Client: The target is an anti-sigma factor antagonist from Saccharothrix, possibly just one domain of it: MTPTSGSRGPRAGFSCECRTGEGTTVITVSGEVDIVAADRIQDYLVRDGLGPDGIRLDLGGVTFMGVAGLAVLLHAADLCRDHGMDLTLVASPEVTRVVKLIDATSGLVDHLIPVGADPR

The starting design is an 89-residue minibinder: MSEKEREILIKALESILGKNAKIYKAVMKAIKKGPTPELKNLAEQAKRSFISYLFQILELKGQDLEEYLKEPPKTPEEHEKELKAAKKL

The predicted pose of the binder on its target:
């Protein structure tokens, strides 16, 4: 029997940190991104404290990316486009794979940097 | 939470709600080409996430679903697509 849900222990090993330096806001995420985790990431994206140059979402430590997380990434892309800001997504293999599954309508691939190709 | 912070959050959640519907449509299109257990799971996630975001928006606005559906949209086509997705769930 194949489980159909993302009901794996959602908070286990999850972390999300945010800092702004040199005009870019860096949000670093690790672990599993379910809807609860996605809400934590979104909290940083709705605050009027984002750096003027853009957002770097470091998802290199992400082991699972659910649909809620993908929706937040799409929102971040719109936010950056609408304000003339840069978006960079540093993606683990799992994030890269899931983004590419939906990319025909998303445009997120243009922002991806695979982990290991970006030394920070 | 200040009124400005609340308005910003509502706008962000409405954007995310629309993105969730867009993901659902993309996943359903991929399923038509070749269903897999992962794609079916993503579709189910998209439905659950959509409902969760919708209820967060309703709570922040202090509205029930009928009141929310009556509000004028930013663009009629965009609003109508989101409402059709919600009604199907």
């Amino acid at each position: 029997m194949t489980p159909t849900s993302g009901s794996r222990g959602p908070r286990a090993g999850f972390s999300c940190e945010c800092r702004t330096g040199e005009g870019t806001t860096v949000i670093t995420v690790s672990g599993e991104v379910d809807i609860v985790a996605a809400d934590r990431i979104q909290d940083y994206l709705v605050r009027d404290g984002l750096g003027p140059d853009g957002i770097r979402l470091d998802l290199g430590g992400v082991t699972f990316m659910g649909v809620a997380g993908l929706a937040v990434l799409l929102h971040a892309a719109d936010l950056c486009r609408d304000h003339g800001m840069d978006l960079t997504l540093v993606a683990s293999p799992e994030v890269t794979r899931v983004v590419k599954l939906i990319d025909a309508t998303s445009g997120l691939v243009d922002h991806l940097i695979p982990v290991g190709a970006d030394p920070r | 939470m200040s009124e400005k912070e609340r308005e910003i959050l509502i706008k962000a959640l409405e954007s995310i709600l629309g993105k969730n519907a867009k993901i659902y449509k993309a996943v359903m299109k991929a399923i038509k080409k070749g269903p897999t257990p992962e794609l079916k799971n993503l579709a189910e996630q998209a439905k659950r996430s959509f409902i969760s975001y919708l209820f967060q928006i309703l709570e922040l606005k202090g509205q029930d679903l009928e009141e929310y559906l009556k509000e004028p949209p930013k663009t009629p086509e965009e609003h109508e697509k989101e409402l059709k997705a919600a009604k199907k769930l």

Where do they meet?

Consultant: Two binder helices cover a hydrophobic patch on the target that includes Val67, Leu70, Ala71, Leu74 and Ile102. Around it lie polar target residues such as Gln42, His75, Asp78 and Arg97. All structures and outcomes here are computed predictions, not measurements.

Client: What happens on changing the binder's isoleucine 16 to tyrosine?

Consultant: Predicted binding is greatly reduced. Ile16, in the first helix, rests against the target's Gln42 and His75, but the tyrosine candidate has no reliable placement on the target. The ring may be too bulky for that space.

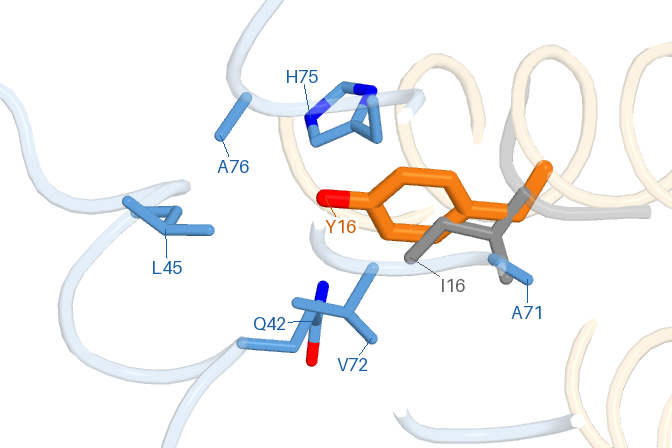
Isoleucine 16 (gray) to tyrosine (orange), overlaid on the earlier pose, with target residues including Gln42, Val72 and His75 in blue. The close-ups each come from a single predicted structure, whose polar contacts are dashed; the description keeps to bonds found in a majority of the models.

Client: And methionine 28 to lysine?

Consultant: Predicted binding is essentially unchanged. Neither side chain keeps a steady contact with the target from this first-helix position, which probably explains the tolerance. The starting sequence remains the working design.

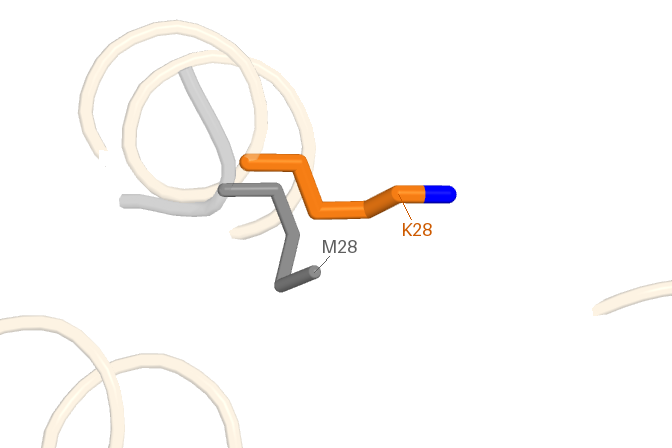
Methionine 28 to lysine, with no target residue near enough to draw.

Client: How about lysine 19 to phenylalanine?

Consultant: That candidate ranks far lower. Lys19, in the first helix, lays its chain along the target's Ala71 and Leu74 and forms a salt bridge with Asp78. Phenylalanine keeps those neighbours and adds His75, but cannot pair with the charge. The binder's Ser15 also loses its hydrogen bond to His75, while its Leu39 gains contact with the target's Leu101. The extra packing apparently cannot repay the polar losses.

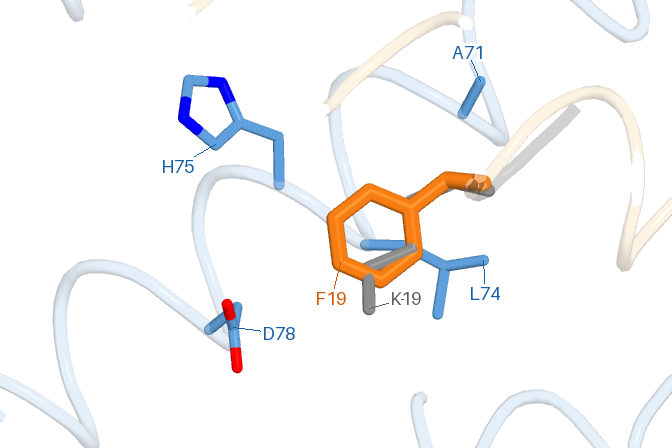
Lysine 19 to phenylalanine, beside the target's Ala71, Leu74, His75 and Asp78.

Client: In the second helix, what about asparagine 41 to leucine?

Consultant: The modelled interface deteriorates sharply. Neither residue touches the target consistently, so the contacts do not explain the drop.

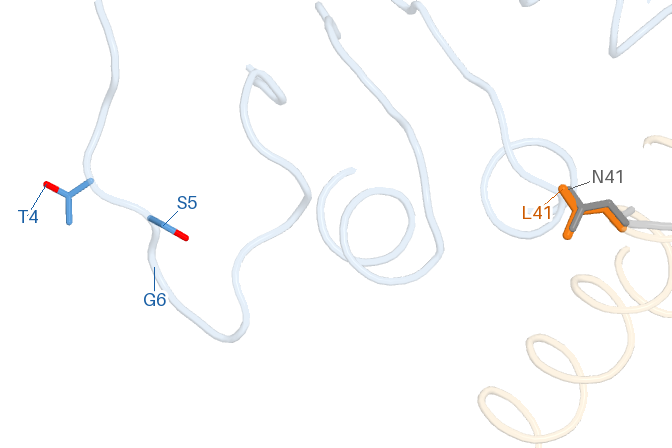
Asparagine 41 to leucine, with the target's Thr4, Ser5 and Gly6.

Client: And asparagine 41 to histidine?

Consultant: Predicted binding is weaker, though by less than with leucine. Histidine also has no steady partner, and the binder's Ala26 gains contact with the target's Thr105. The cause is again unclear, and Asn41 stays.

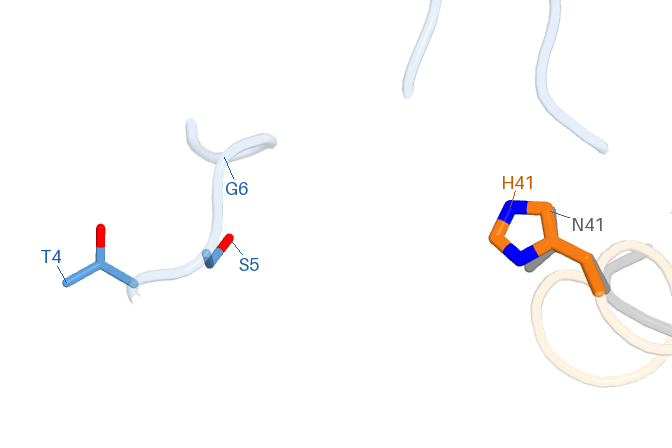
Asparagine 41 to histidine, with the target's Thr4, Ser5 and Gly6.

Client: What does glutamate 7 to lysine do?

Consultant: Predicted binding is improved, and this candidate becomes the working design. Neither residue at this first-helix position has a lasting target contact. Reversing the charge might help longer-range electrostatics, but no direct interaction accounts for the gain.

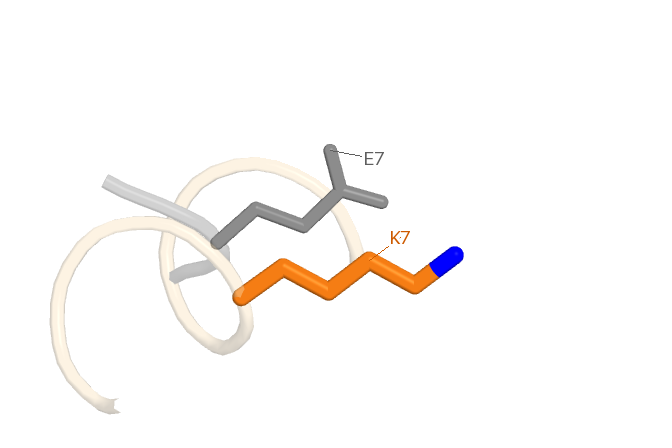
Glutamate 7 to lysine, with no target residue close enough to show.

Client: How does serine 49 to aspartate fare?

Consultant: It ranks lower than the working design. Ser49, in the second helix, only grazes the target's Ile35, Val67 and Ala68. Aspartate presses against Ile35 and hydrogen-bonds to the Ala68 backbone. The binder's Ile16 gains the target's Val72, but its Tyr53 loses Ala68. Putting a charge among nonpolar side chains may cost more than the new bond returns.

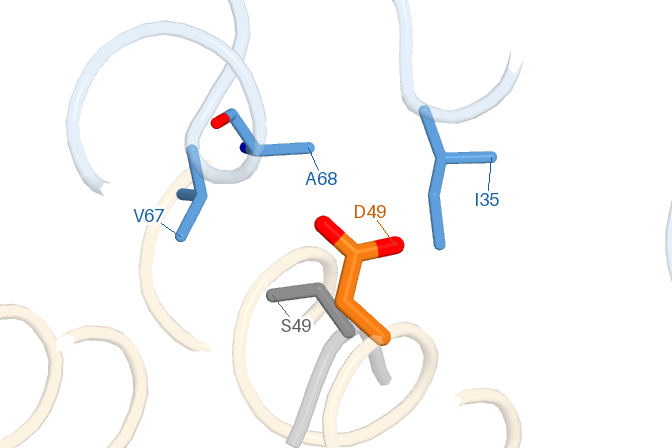
Serine 49 to aspartate, near the target's Ile35, Val67 and Ala68.

Client: What about glutamine 45 to isoleucine?

Consultant: Predicted binding is much weaker. Gln45, in the second helix, lies against the target's Val67 and hydrogen-bonds to its backbone. With isoleucine, no dependable binding arrangement emerges. Its side chain cannot make that bond, which suggests the amide helps fix the helix in position.

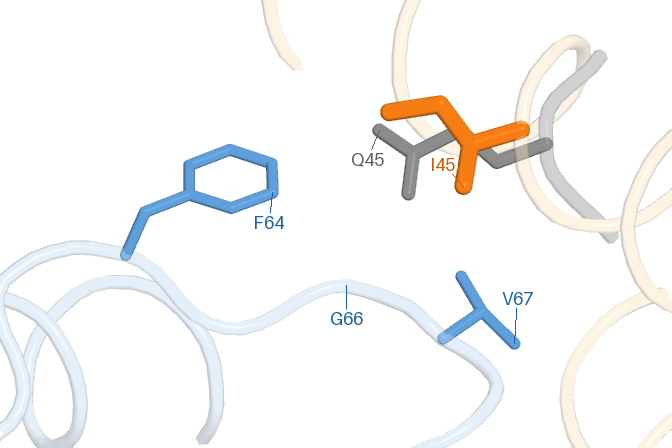
Glutamine 45 to isoleucine, with the target's Phe64, Gly66 and Val67.

Client: And isoleucine 23 to tryptophan?

Consultant: The modelled interface deteriorates severely. From the first helix, Ile23 nestles among the target's Val67, Leu70, Ala71, Leu74 and Ile102. Tryptophan leaves the binder's position uncertain. It is hydrophobic too, but its double ring probably overfills a hollow that isoleucine already fits.

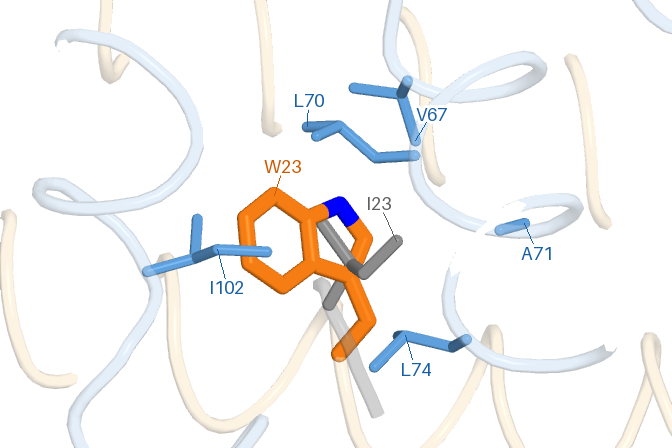
Isoleucine 23 to tryptophan, overlaid on the earlier pose among the target's Val67, Leu70, Ala71, Leu74 and Ile102.

Client: What comes of alanine 46 to tyrosine?

Consultant: This candidate ranks far lower. Ala46, in the second helix, touches the target's Val67 with just a methyl group, and tyrosine yields no convincing complex. The chains likely approach too closely here to admit a ring.

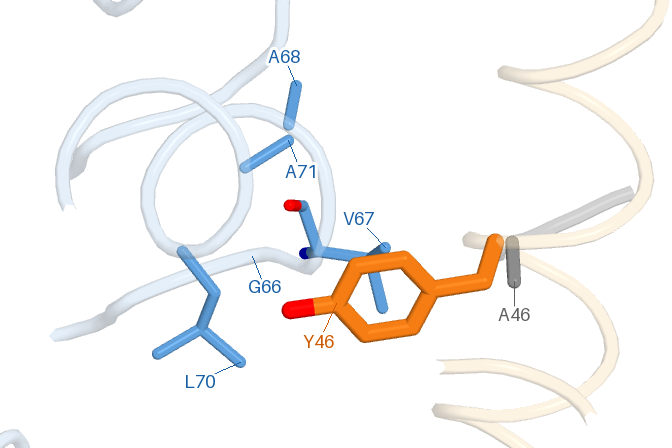
Alanine 46 to tyrosine, superimposed on the earlier pose, with target residues including Gly66, Val67 and Ala68.

Client: How about leucine 42 to serine?

Consultant: Predicted binding is sharply reduced. In the working design, Leu42 reaches from the second helix to the target's Val67 and Leu101. With serine, the binder cannot be placed with confidence. A short polar side chain presumably leaves those hydrophobic surfaces poorly covered.

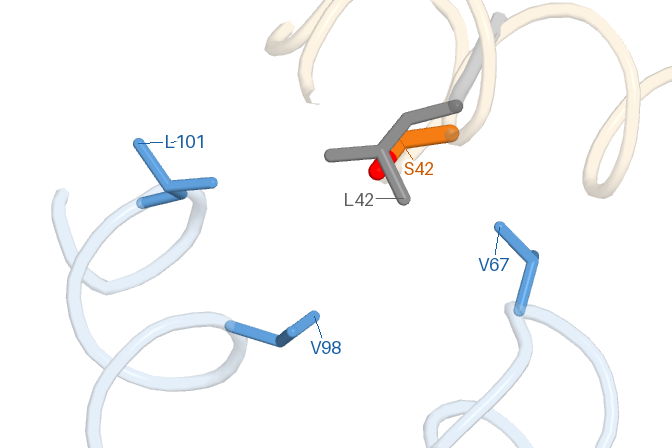
Leucine 42 to serine, overlaid on the earlier pose beside the target's Val67, Val98 and Leu101.

Client: And serine 49 to phenylalanine?

Consultant: Predicted binding is far weaker. Serine's light touch on the target's Ile35, Val67 and Ala68 gives way to an uncertain complex. Since both a charged and a hydrophobic replacement lose here, and both are larger than serine, limited room is a plausible shared cause.

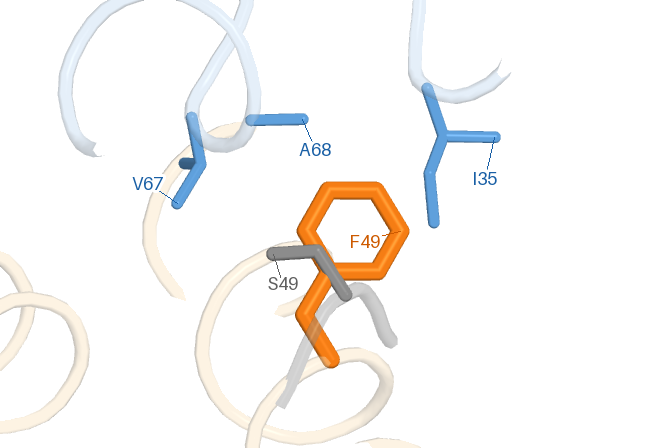
Serine 49 to phenylalanine, near the target's Ile35, Val67 and Ala68.

Client: What happens with lysine 22 to glutamate?

Consultant: The modelled interface improves, so Glu22 joins Lys7 in the working design. Lys22, in the first helix, hydrogen-bonds to the backbone of the target's Thr105 in the starting design, but by this stage only brushes that residue, as does glutamate. Elsewhere, the binder's Ser15 gains packing against the target's His75. The benefit may be indirect, and the contacts at position 22 do not explain it.

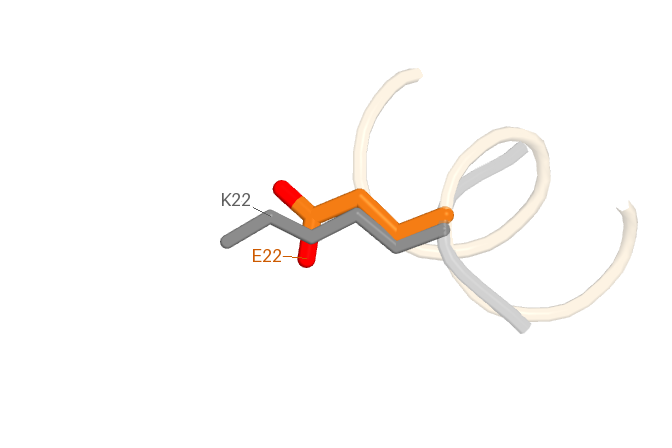
Lysine 22 to glutamate, with no target residue within drawing range.

Client: What about isoleucine 16 to lysine?

Consultant: It ranks much lower. Ile16 now sits among the target's Gln42, Ala71, Val72 and His75, while the lysine candidate finds no trustworthy fit. Burying a charge there is probably costly. Taken with the tyrosine result, this suggests a need for a compact, nonpolar side chain.

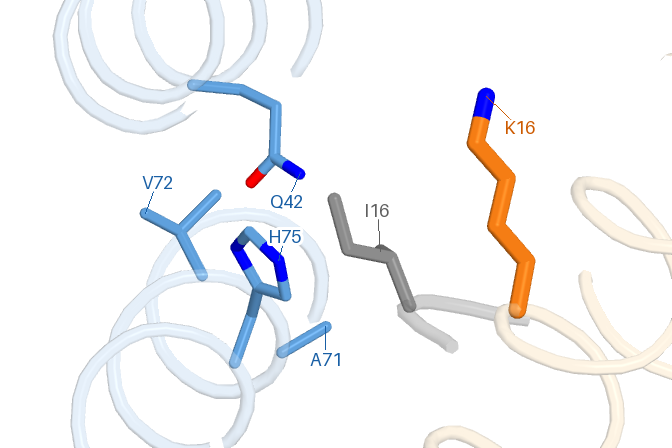
Isoleucine 16 to lysine, with the target's Gln42, Ala71, Val72 and His75.

Client: And lysine 4 to serine?

Consultant: Predicted binding stays about level. Lys4, early in the first helix, has only a glancing contact with the target's Asp48, and serine has no steady one. Those opposite charges seem to contribute little. The working design keeps Lys4.

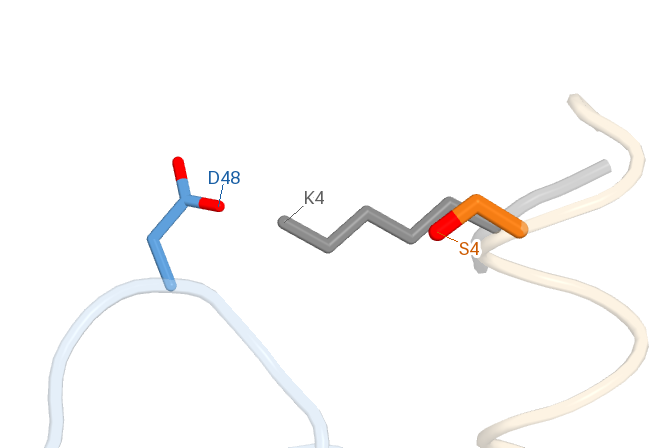
Lysine 4 to serine, with the target's Asp48.

Client: How does asparagine 20 to histidine do?

Consultant: It ranks about the same. Asn20, in the first helix, skims the target's Val67 and Ala71. Histidine settles against Ala71, and the binder's Lys29 gains a salt bridge to the target's Asp103. Added contacts need not bring a net gain, and this replacement is not carried forward.

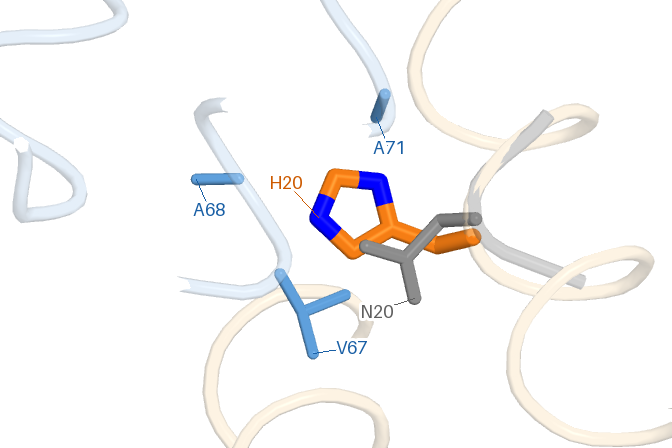
Asparagine 20 to histidine, beside the target's Val67, Ala68 and Ala71.

Client: What does glutamate 38 to glutamine do?

Consultant: Predicted binding is reduced. Glu38, in the second helix, forms a salt bridge with the target's Arg97 and leans on Leu101. Glutamine is nearly the same size and keeps the Leu101 contact but loses the bridge, which points to the negative charge as the useful feature.

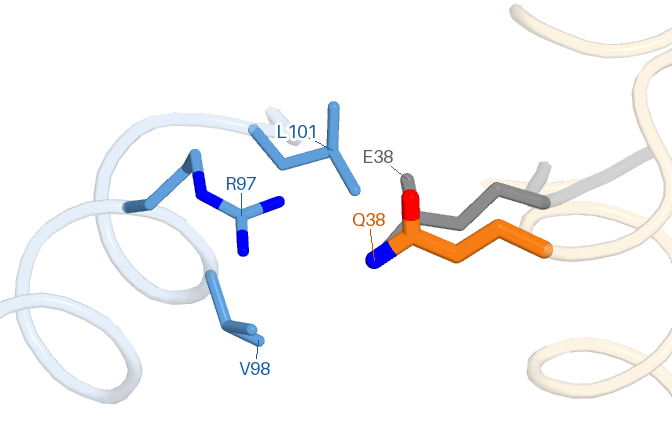
Glutamate 38 to glutamine, with the target's Arg97, Val98 and Leu101.

Client: And tyrosine 53 to tryptophan?

Consultant: Predicted binding is stronger, and Trp53 enters the working design. Tyr53, in the second helix, touches the target's Ile35 and Ala68. Tryptophan keeps both and extends to Ala38, Asp39, Gln42 and Val72. Nearby, the binder's Ser49 and Ser52 settle against the target's Ala68 and Ile35 respectively, and its Gln56 hydrogen-bonds to Asp39. The broader ring appears to cover surface that tyrosine leaves open, helping this stretch of helix engage.

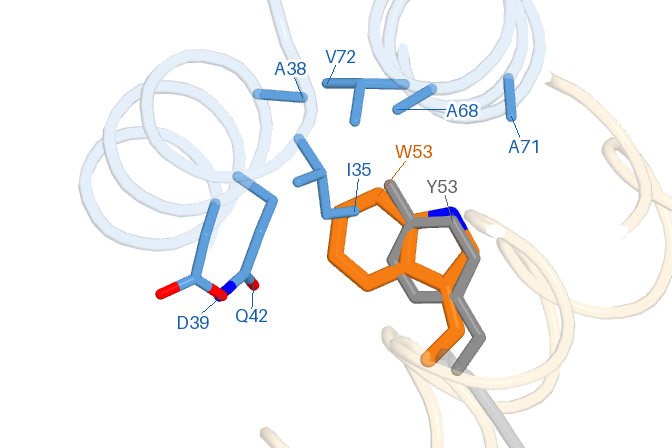
Tyrosine 53 to tryptophan, with target residues including Ile35, Ala38, Asp39, Gln42, Ala68 and Val72.

Client: What about glutamate 38 to lysine?

Consultant: The modelled interface deteriorates greatly. Glutamate pairs with the target's Arg97 and touches Leu101, whereas lysine gives no well-defined complex. Repulsion from Arg97 would fit the pattern, since removing the negative charge hurts and reversing it hurts more.

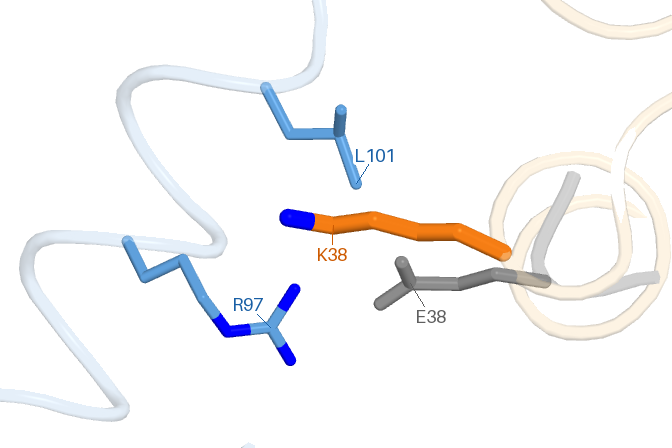
Glutamate 38 to lysine, overlaid on the earlier pose beside the target's Arg97 and Leu101.

Client: Which design ranks highest overall?

Consultant: The one combining glutamate 7 to lysine, lysine 22 to glutamate and tyrosine 53 to tryptophan: MSEKERKILIKALESILGKNAEIYKAVMKAIKKGPTPELKNLAEQAKRSFISWLFQILELKGQDLEEYLKEPPKTPEEHEKELKAAKKL

Its predicted binding is far stronger than the starting design's, and its interface is modelled with confidence.

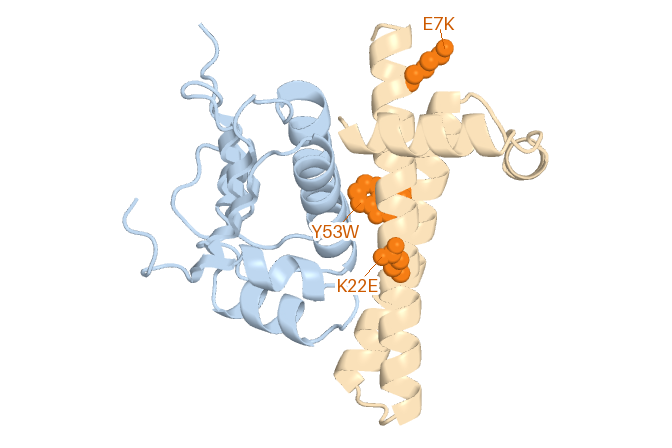
The whole final complex, with the target pale blue, the binder pale orange and side chains that differ from the start as orange spheres.

Client: So what does this target want from a binder?

Consultant: The predictions favor a closely fitted hydrophobic centre. On the binder, that means medium-sized aliphatic side chains at Ile16, Ile23 and Leu42, and small residues at Ala46 and Ser49, facing the target's Val67 and Ala68. A broad aromatic ring is favored at position 53, where it can span the surface from the target's Ile35 to Val72.

Around that centre, they favor matched polar partners: the binder's Lys19 for the target's Asp78, its Glu38 for Arg97, and its Gln45 for the Val67 backbone. Hydrogen bonds from the binder's Ser15 to the target's His75 and from Gln56 to Asp39 accompany these, though no candidate tests them alone. The binder's Lys7, Glu22 and Asn41 are also preferred, for reasons the contacts leave open.

The predictions argue against large rings at binder positions 16, 23, 46 and 49, charges at 16 and 49, and a small polar residue at 42. They also disfavor giving up either salt bridge or the Gln45 hydrogen bond, even in exchange for a more hydrophobic side chain.